# Designing a minibinder for ribosomal protein eL30

A phenylalanine, flanked by a proline and a methionine, marks a surface loop of the target, large ribosomal subunit protein eL30 from Methanosphaerula palustris. A 63-residue minibinder is modelled against this loop and its surroundings.

Target sequence: MDFNASLRKAIKTGDVLLGQNSTAECIKDGKAQMIVVAANCPSTYRTMLDEQNDVYVHTYEGSSMQLGKACGKPFMVSALAIVNAGESDIISLKRA

Starting binder: GRRLVRRIFRNLVNNIPAVQDFSDEDIEAYAEHQRKEYGLSDSEVAMLREMVEKEKRERLANQ

Predicted complex (target, then binder):
Amino acid sequence: MDFNASLRKAIKTGDVLLGQNSTAECIKDGKAQMIVVAANCPSTYRTMLDEQNDVYVHTYEGSSMQLGKACGKPFMVSALAIVNAGESDIISLKRA
Amino acid sequence: GRRLVRRIFRNLVNNIPAVQDFSDEDIEAYAEHQRKEYGLSDSEVAMLREMVEKEKRERLANQ
């Protein structure tokens, strides 16, 4: 799987929320199917996620700068939530 | 409020080395992203946009 291509497809055709605050709210609402965090996501945020939910968390192999670029954004993205993958196969990572 | 907007802006400046390369579309996408993340008012979004534009101008002037 080309993760960056699968992520962009999910953003274009599905429902993806970018940002730590939007991700946390999405989890609280029970809407997140999968979470992606950057390798440099703050450890306190990561611990909070692990303590408060059973949603699969995928660690992106790159910084928040690189994840932002993978999302097609000029700014950092430390965390994002996939609500609906749309036409993307990105959810298949949960079985790996 | 202005204090929240300054905090958001400082995080951008500290973590994005190429703010001077932001297009107008990049600035708008950034401001809209932060509006959603923090529930910013229209005036707070305008303030954030102005701070980014001013930073860009200052960096270009110092090249």

All structures and binding effects here are computed predictions, not experimental measurements. Each trial alters the incumbent, the best design so far, and replacements carry forward only where stated.

## Around the target's phenylalanine loop

Problem: Binder Tyr30, in helix 2, rests against target Phe75. What does Y30S do?

Solution: Predicted affinity decreases, and no reliable bound arrangement emerges. Serine is probably too small to replace the ring's contact.

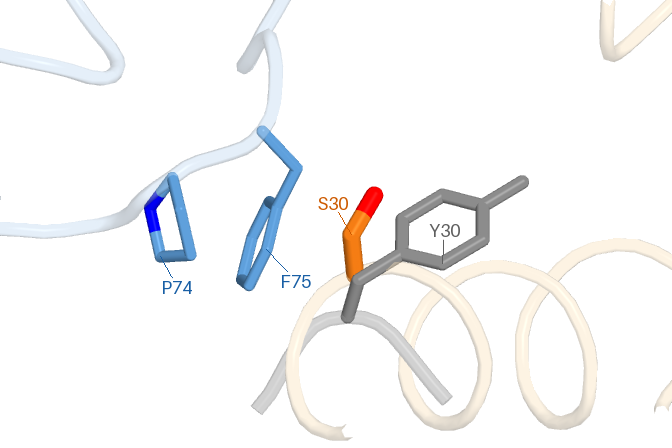
Y30S beside target Pro74 and Phe75, with the old side chain gray, the new one orange and target residues blue. Only one of the repeated predictions is pictured each time, with dashes for its possible hydrogen bonds; a bond that most other predictions lack is treated as absent in the text.

Problem: Binder Asn11, in helix 1, grazes target Met76. How does N11D fare?

Solution: It is predicted to be tolerated, with little change. The similarly sized aspartate also just brushes Met76, perhaps leaving its charge in water.

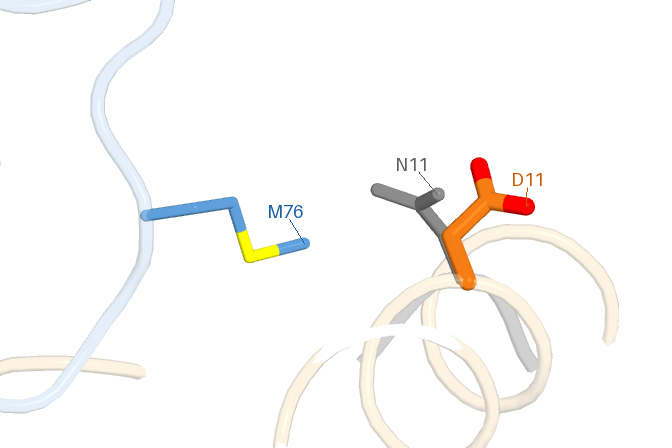
N11D beside target Met76.

Problem: Binder Ala29, in helix 2, scarcely reaches target Phe75. What follows from A29I?

Solution: Predicted affinity stays about level. Isoleucine meets target Pro74 and Phe75, but binder Ile16 loses target Met65 and binder Tyr30 loses Phe75. The gains and losses may cancel.

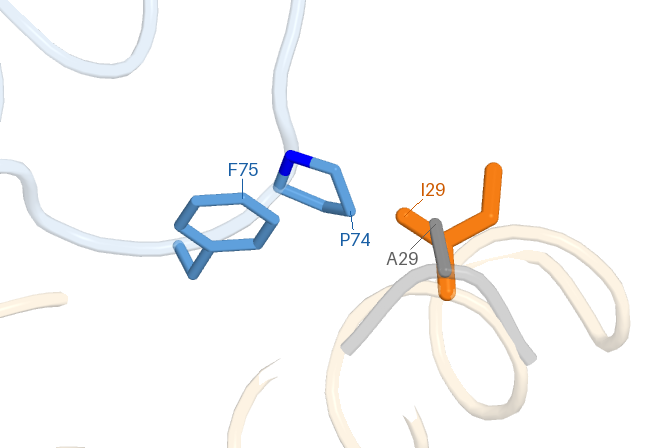
A29I beside target Pro74 and Phe75.

Problem: Binder Asp26, in helix 2, lies against target Pro74. What about D26P?

Solution: The replacement is predicted to impair binding. The binder's placement becomes uncertain, possibly because proline, lacking a backbone amide hydrogen, disturbs the helix.

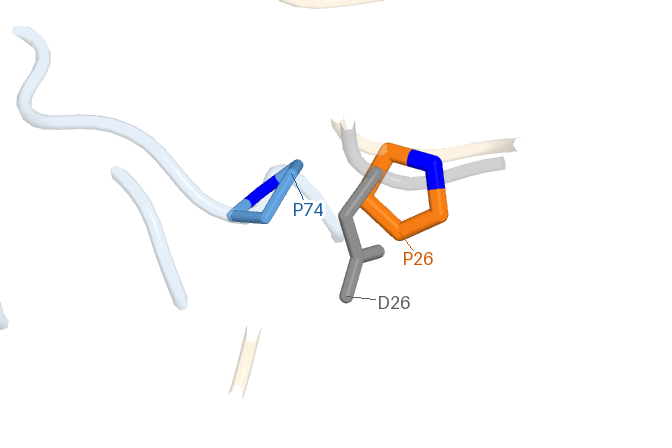
D26P beside target Pro74.

Problem: Binder Asn11 sits at the fringe of target Met76. What does N11F bring?

Solution: The variant is less likely to bind, by the model, which finds no dependable complex. Aromatic rings often suit methionine, but this one may crowd the interface edge.

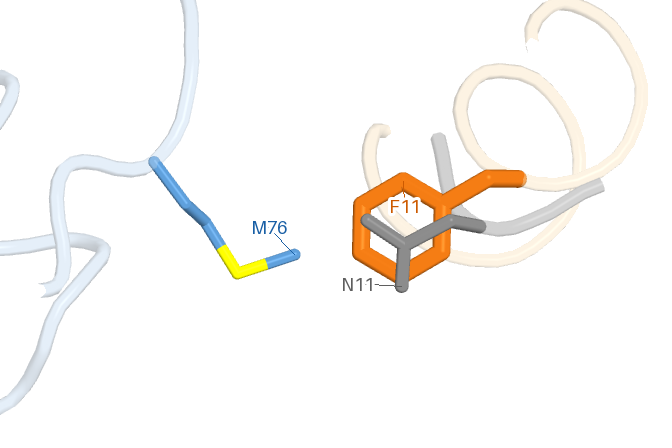
N11F beside target Met76.

Problem: Binder Asn15, in helix 1, leans on target Met76. How does N15F compare?

Solution: It is predicted to be damaging. No convincing docked structure results, suggesting too little room for a ring.

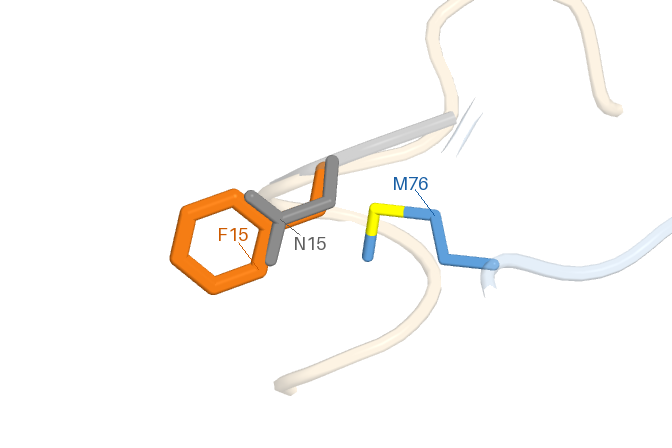
N15F beside target Met76.

Problem: Binder Asn15 contacts target Met76, while Ile16, in the binder's loop, contacts target Met65, Phe75 and Met76. What happens with N15M/I16F?

Solution: Predicted affinity decreases sharply, and the binder has no settled position. The added bulk may overfill this nonpolar patch, though neither replacement can be blamed alone.

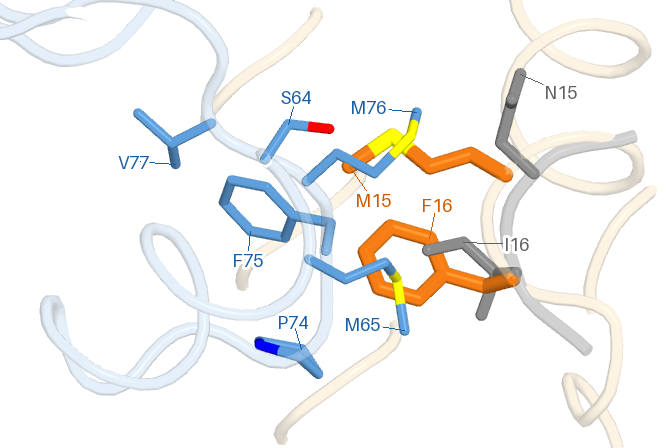
N15M/I16F overlaid on the incumbent's pose, near target Met65, Phe75 and Met76.

## The target's Asn21 helix and Met76 flank

Problem: Binder Asn11 skims target Met76, and binder Tyr38, in helix 2, skims target Asn21. What does N11Y/Y38Q do?

Solution: The pair is predicted to be tolerated, without clear gain. Tyr11 sits more fully against Met76, while Gln38 hardly reaches Asn21. The extra packing may be worth little, or the replacements may offset each other.

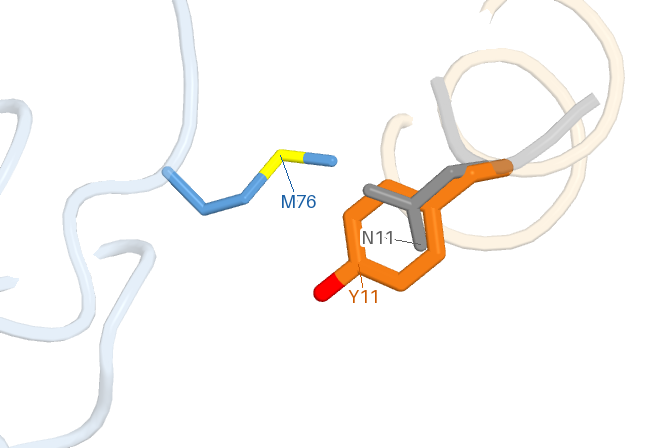
N11Y beside target Met76.

Problem: Binder Glu37, in helix 2, lies against target Gly19 and Asn21. It hydrogen-bonds to the backbone of target Asn21 and Ser22 and to the Ser22 side chain, while its own backbone bonds to Asn21. How does E37D fare?

Solution: Predicted affinity increases, and E37D joins the incumbent. Aspartate keeps these contacts except the bond from its own backbone. Exposed amide groups at the start of a helix welcome a carboxylate, and the shorter side chain may give up less freedom in reaching them.

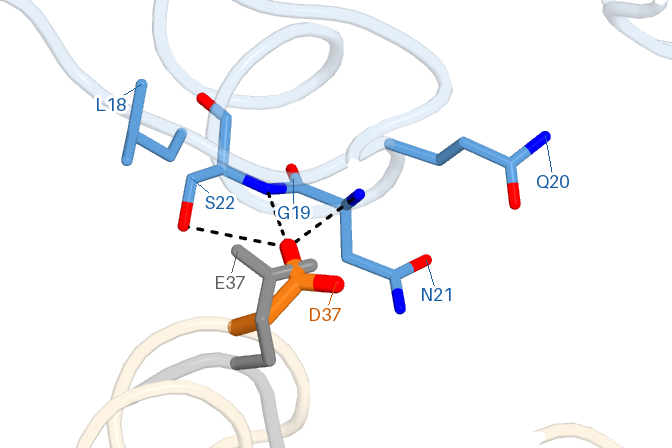
E37D beside target Leu18, Gly19, Gln20, Asn21 and Ser22.

Problem: Binder Asn11 now rests on target Met76, while binder Tyr38 still grazes target Asn21. What follows from N11F/Y38V?

Solution: Binding is predicted to be severely impaired, with no trustworthy placement. N11F is already unfavorable alone, and valine, a poor helix former, may add to the harm.

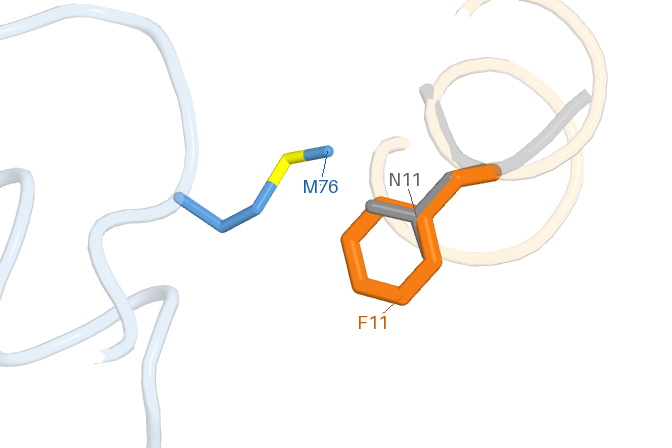
N11F overlaid on the incumbent's pose, near target Met76.

Problem: Binder Leu12, in helix 1, contacts target Met76, and Phe22, in the binder's loop, contacts target Pro74. What about L12A/F22E?

Solution: This variant is far less likely to bind, by the model, and its position is unresolved. Together the replacements probably strip nonpolar surface from the interface, and perhaps from the binder's core.

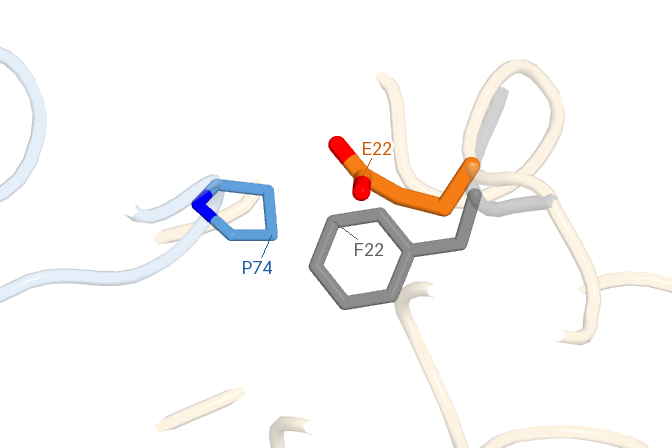
F22E overlaid on the incumbent's pose, near target Pro74.

Problem: Binder Asn15 lies against target Met76, and binder Tyr38 just reaches target Asn21. What does N15A/Y38Q bring?

Solution: Predicted affinity is essentially unchanged. Alanine keeps the Met76 contact, and Gln38 hydrogen-bonds to Asn21. Binder Asp37 gains a bond to the backbone of target Gln20, and its own backbone bonds to Asn21. These bonds may merely replace bonds to water.

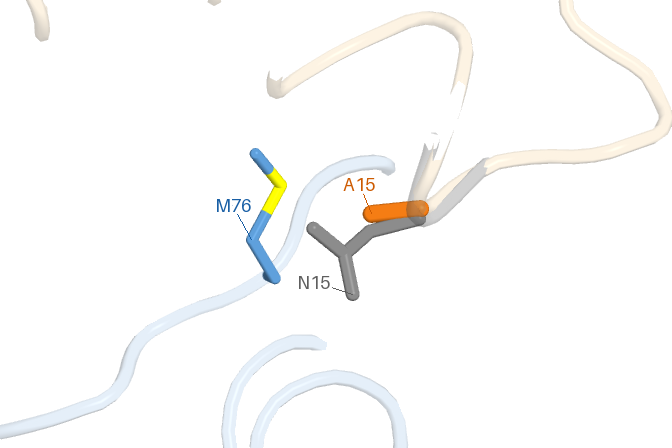
N15A beside target Met76.

Problem: With binder Asn11 against target Met76, what does N11Y do alone?

Solution: It is predicted to impair binding. Tyrosine keeps Met76 and hydrogen-bonds to target Ser78, while binder Asp37 gains bonds to target Gln20 and Asn21. However, binder Asn15 loses its packing against Met76, as does binder Phe22 against target Pro74. Accommodating the ring may shift the binder at a net cost.

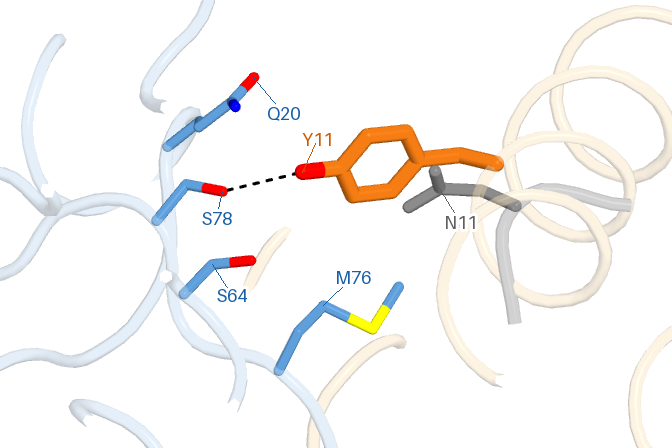
N11Y with target Gln20, Ser64, Met76 and Ser78.

## The target's Pro74, Phe75 and Met65 surface

Problem: Binder Asp26 and Tyr30 contact target Pro74 and Phe75, respectively. How does D26Q/Y30K compare?

Solution: The pair is predicted to be highly damaging, and no credible complex forms. Charged, flexible lysine plausibly suits Phe75 poorly, but its effect cannot be separated from glutamine's.

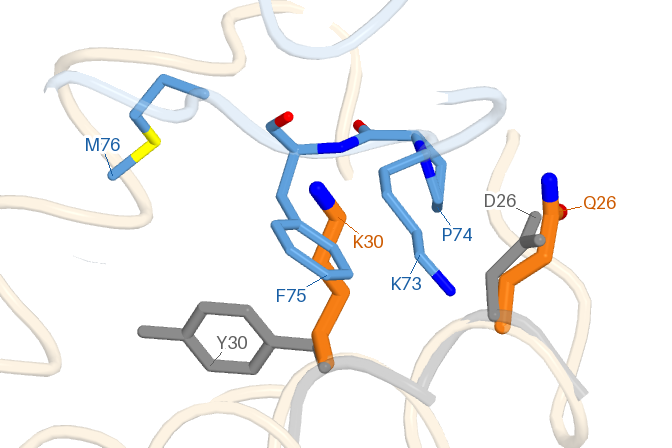
D26Q/Y30K overlaid on the incumbent's pose, near target Lys73, Pro74, Phe75 and Met76.

Problem: Binder Asn11 meets target Met76, and binder Ile16 spans target Met65, Phe75 and Met76. What happens with N11D/I16G?

Solution: Predicted affinity increases greatly, and both replacements enter the incumbent. Asp11 only brushes Met76, and Gly16 only brushes both methionines. Binder Pro17 now settles onto Met65 and Phe75, while binder Asn15 and Phe22 lose their packing against target Met76 and Pro74, respectively. Glycine's small size and backbone freedom may let the loop seat proline's nonpolar ring on this patch. The earlier neutral result for N11D points toward I16G, but that result comes from a different incumbent, and glycine is untested alone.

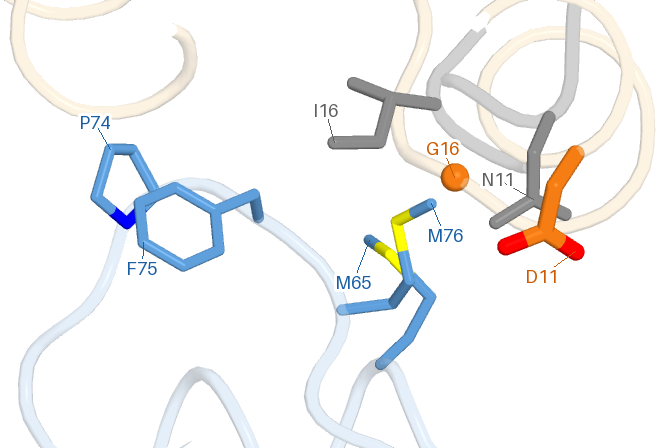
N11D/I16G beside target Met65, Pro74, Phe75 and Met76.

Problem: Binder Tyr30 still leans on target Phe75. What does Y30F do?

Solution: Predicted affinity decreases steeply, leaving no reliable bound structure. Only the hydroxyl is removed, so it appears important, though the contacts do not explain why.

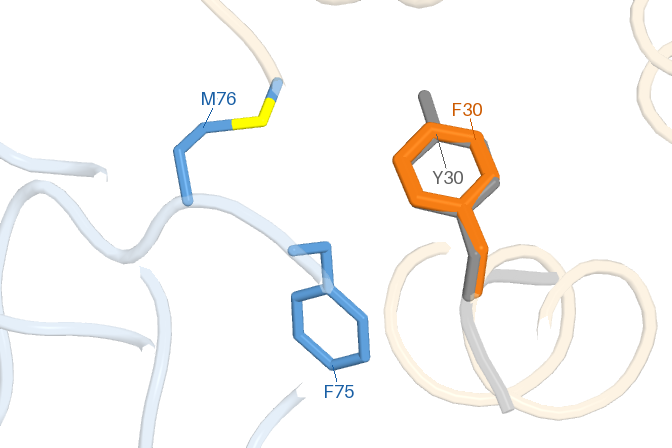
Y30F overlaid on the incumbent's pose, near target Phe75 and Met76.

Problem: Binder Asn15 now lightly touches target Ser64, Met65 and Met76. How does N15L fare?

Solution: The replacement is predicted to be damaging. Leucine grazes the same residues plus target Asn40 and Ser78, fitting snugly against none. This partly polar rim may be ill suited to a larger nonpolar group, even though the backbone of binder Asp37 regains its bond to target Asn21.

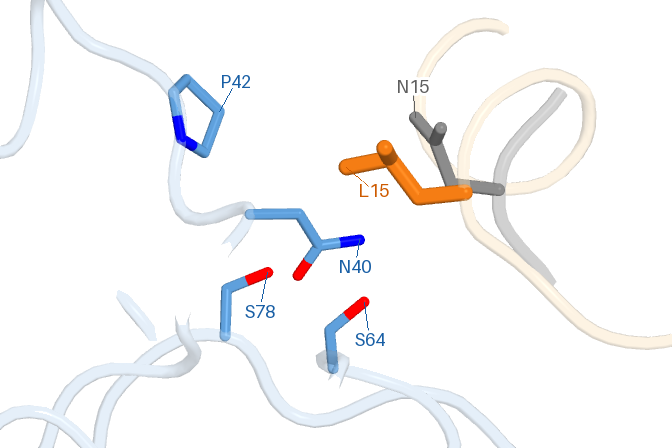
N15L with target Asn40, Pro42, Ser64 and Ser78.

## The whole interface

The best design carries N11D/I16G/E37D and is predicted to bind far better than the starting binder.

Final sequence: GRRLVRRIFRDLVNNGPAVQDFSDEDIEAYAEHQRKDYGLSDSEVAMLREMVEKEKRERLANQ

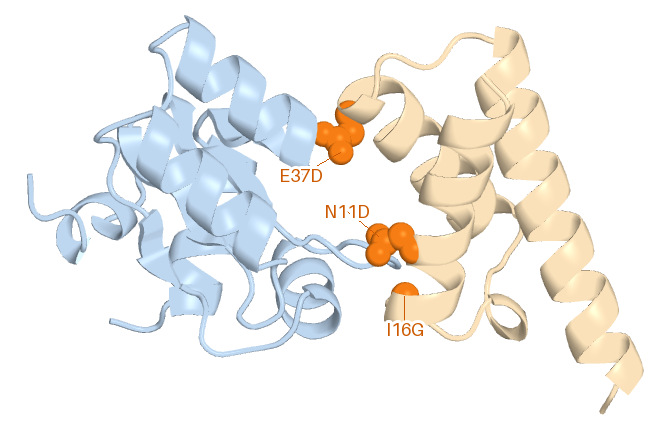
The final complex, with the target pale blue, the binder pale orange and side chains that differ from the start as orange spheres.

The predictions favor close packing around the target's phenylalanine loop. Binder Leu12 covers target Met76, and binder Pro17, preceded by glycine, covers target Met65 and Phe75. Along helix 2, binder Asp26 meets target Pro74, binder His33 meets target Leu18 and Phe75, and binder Tyr30 meets Phe75, apparently needing both ring and hydroxyl.

At the polar end, they favor a short carboxylate, binder Asp37, hydrogen-bonded to target Asn21 and Ser22, with binder Tyr38 resting against Asn21.

They favor keeping binder positions 11, 15 and 16 compact, and avoiding proline at 26, replacement of Tyr30 and the joint loss of Leu12 and Phe22. Extra contacts alone do not reliably raise predicted affinity, particularly when existing packing is lost to make them.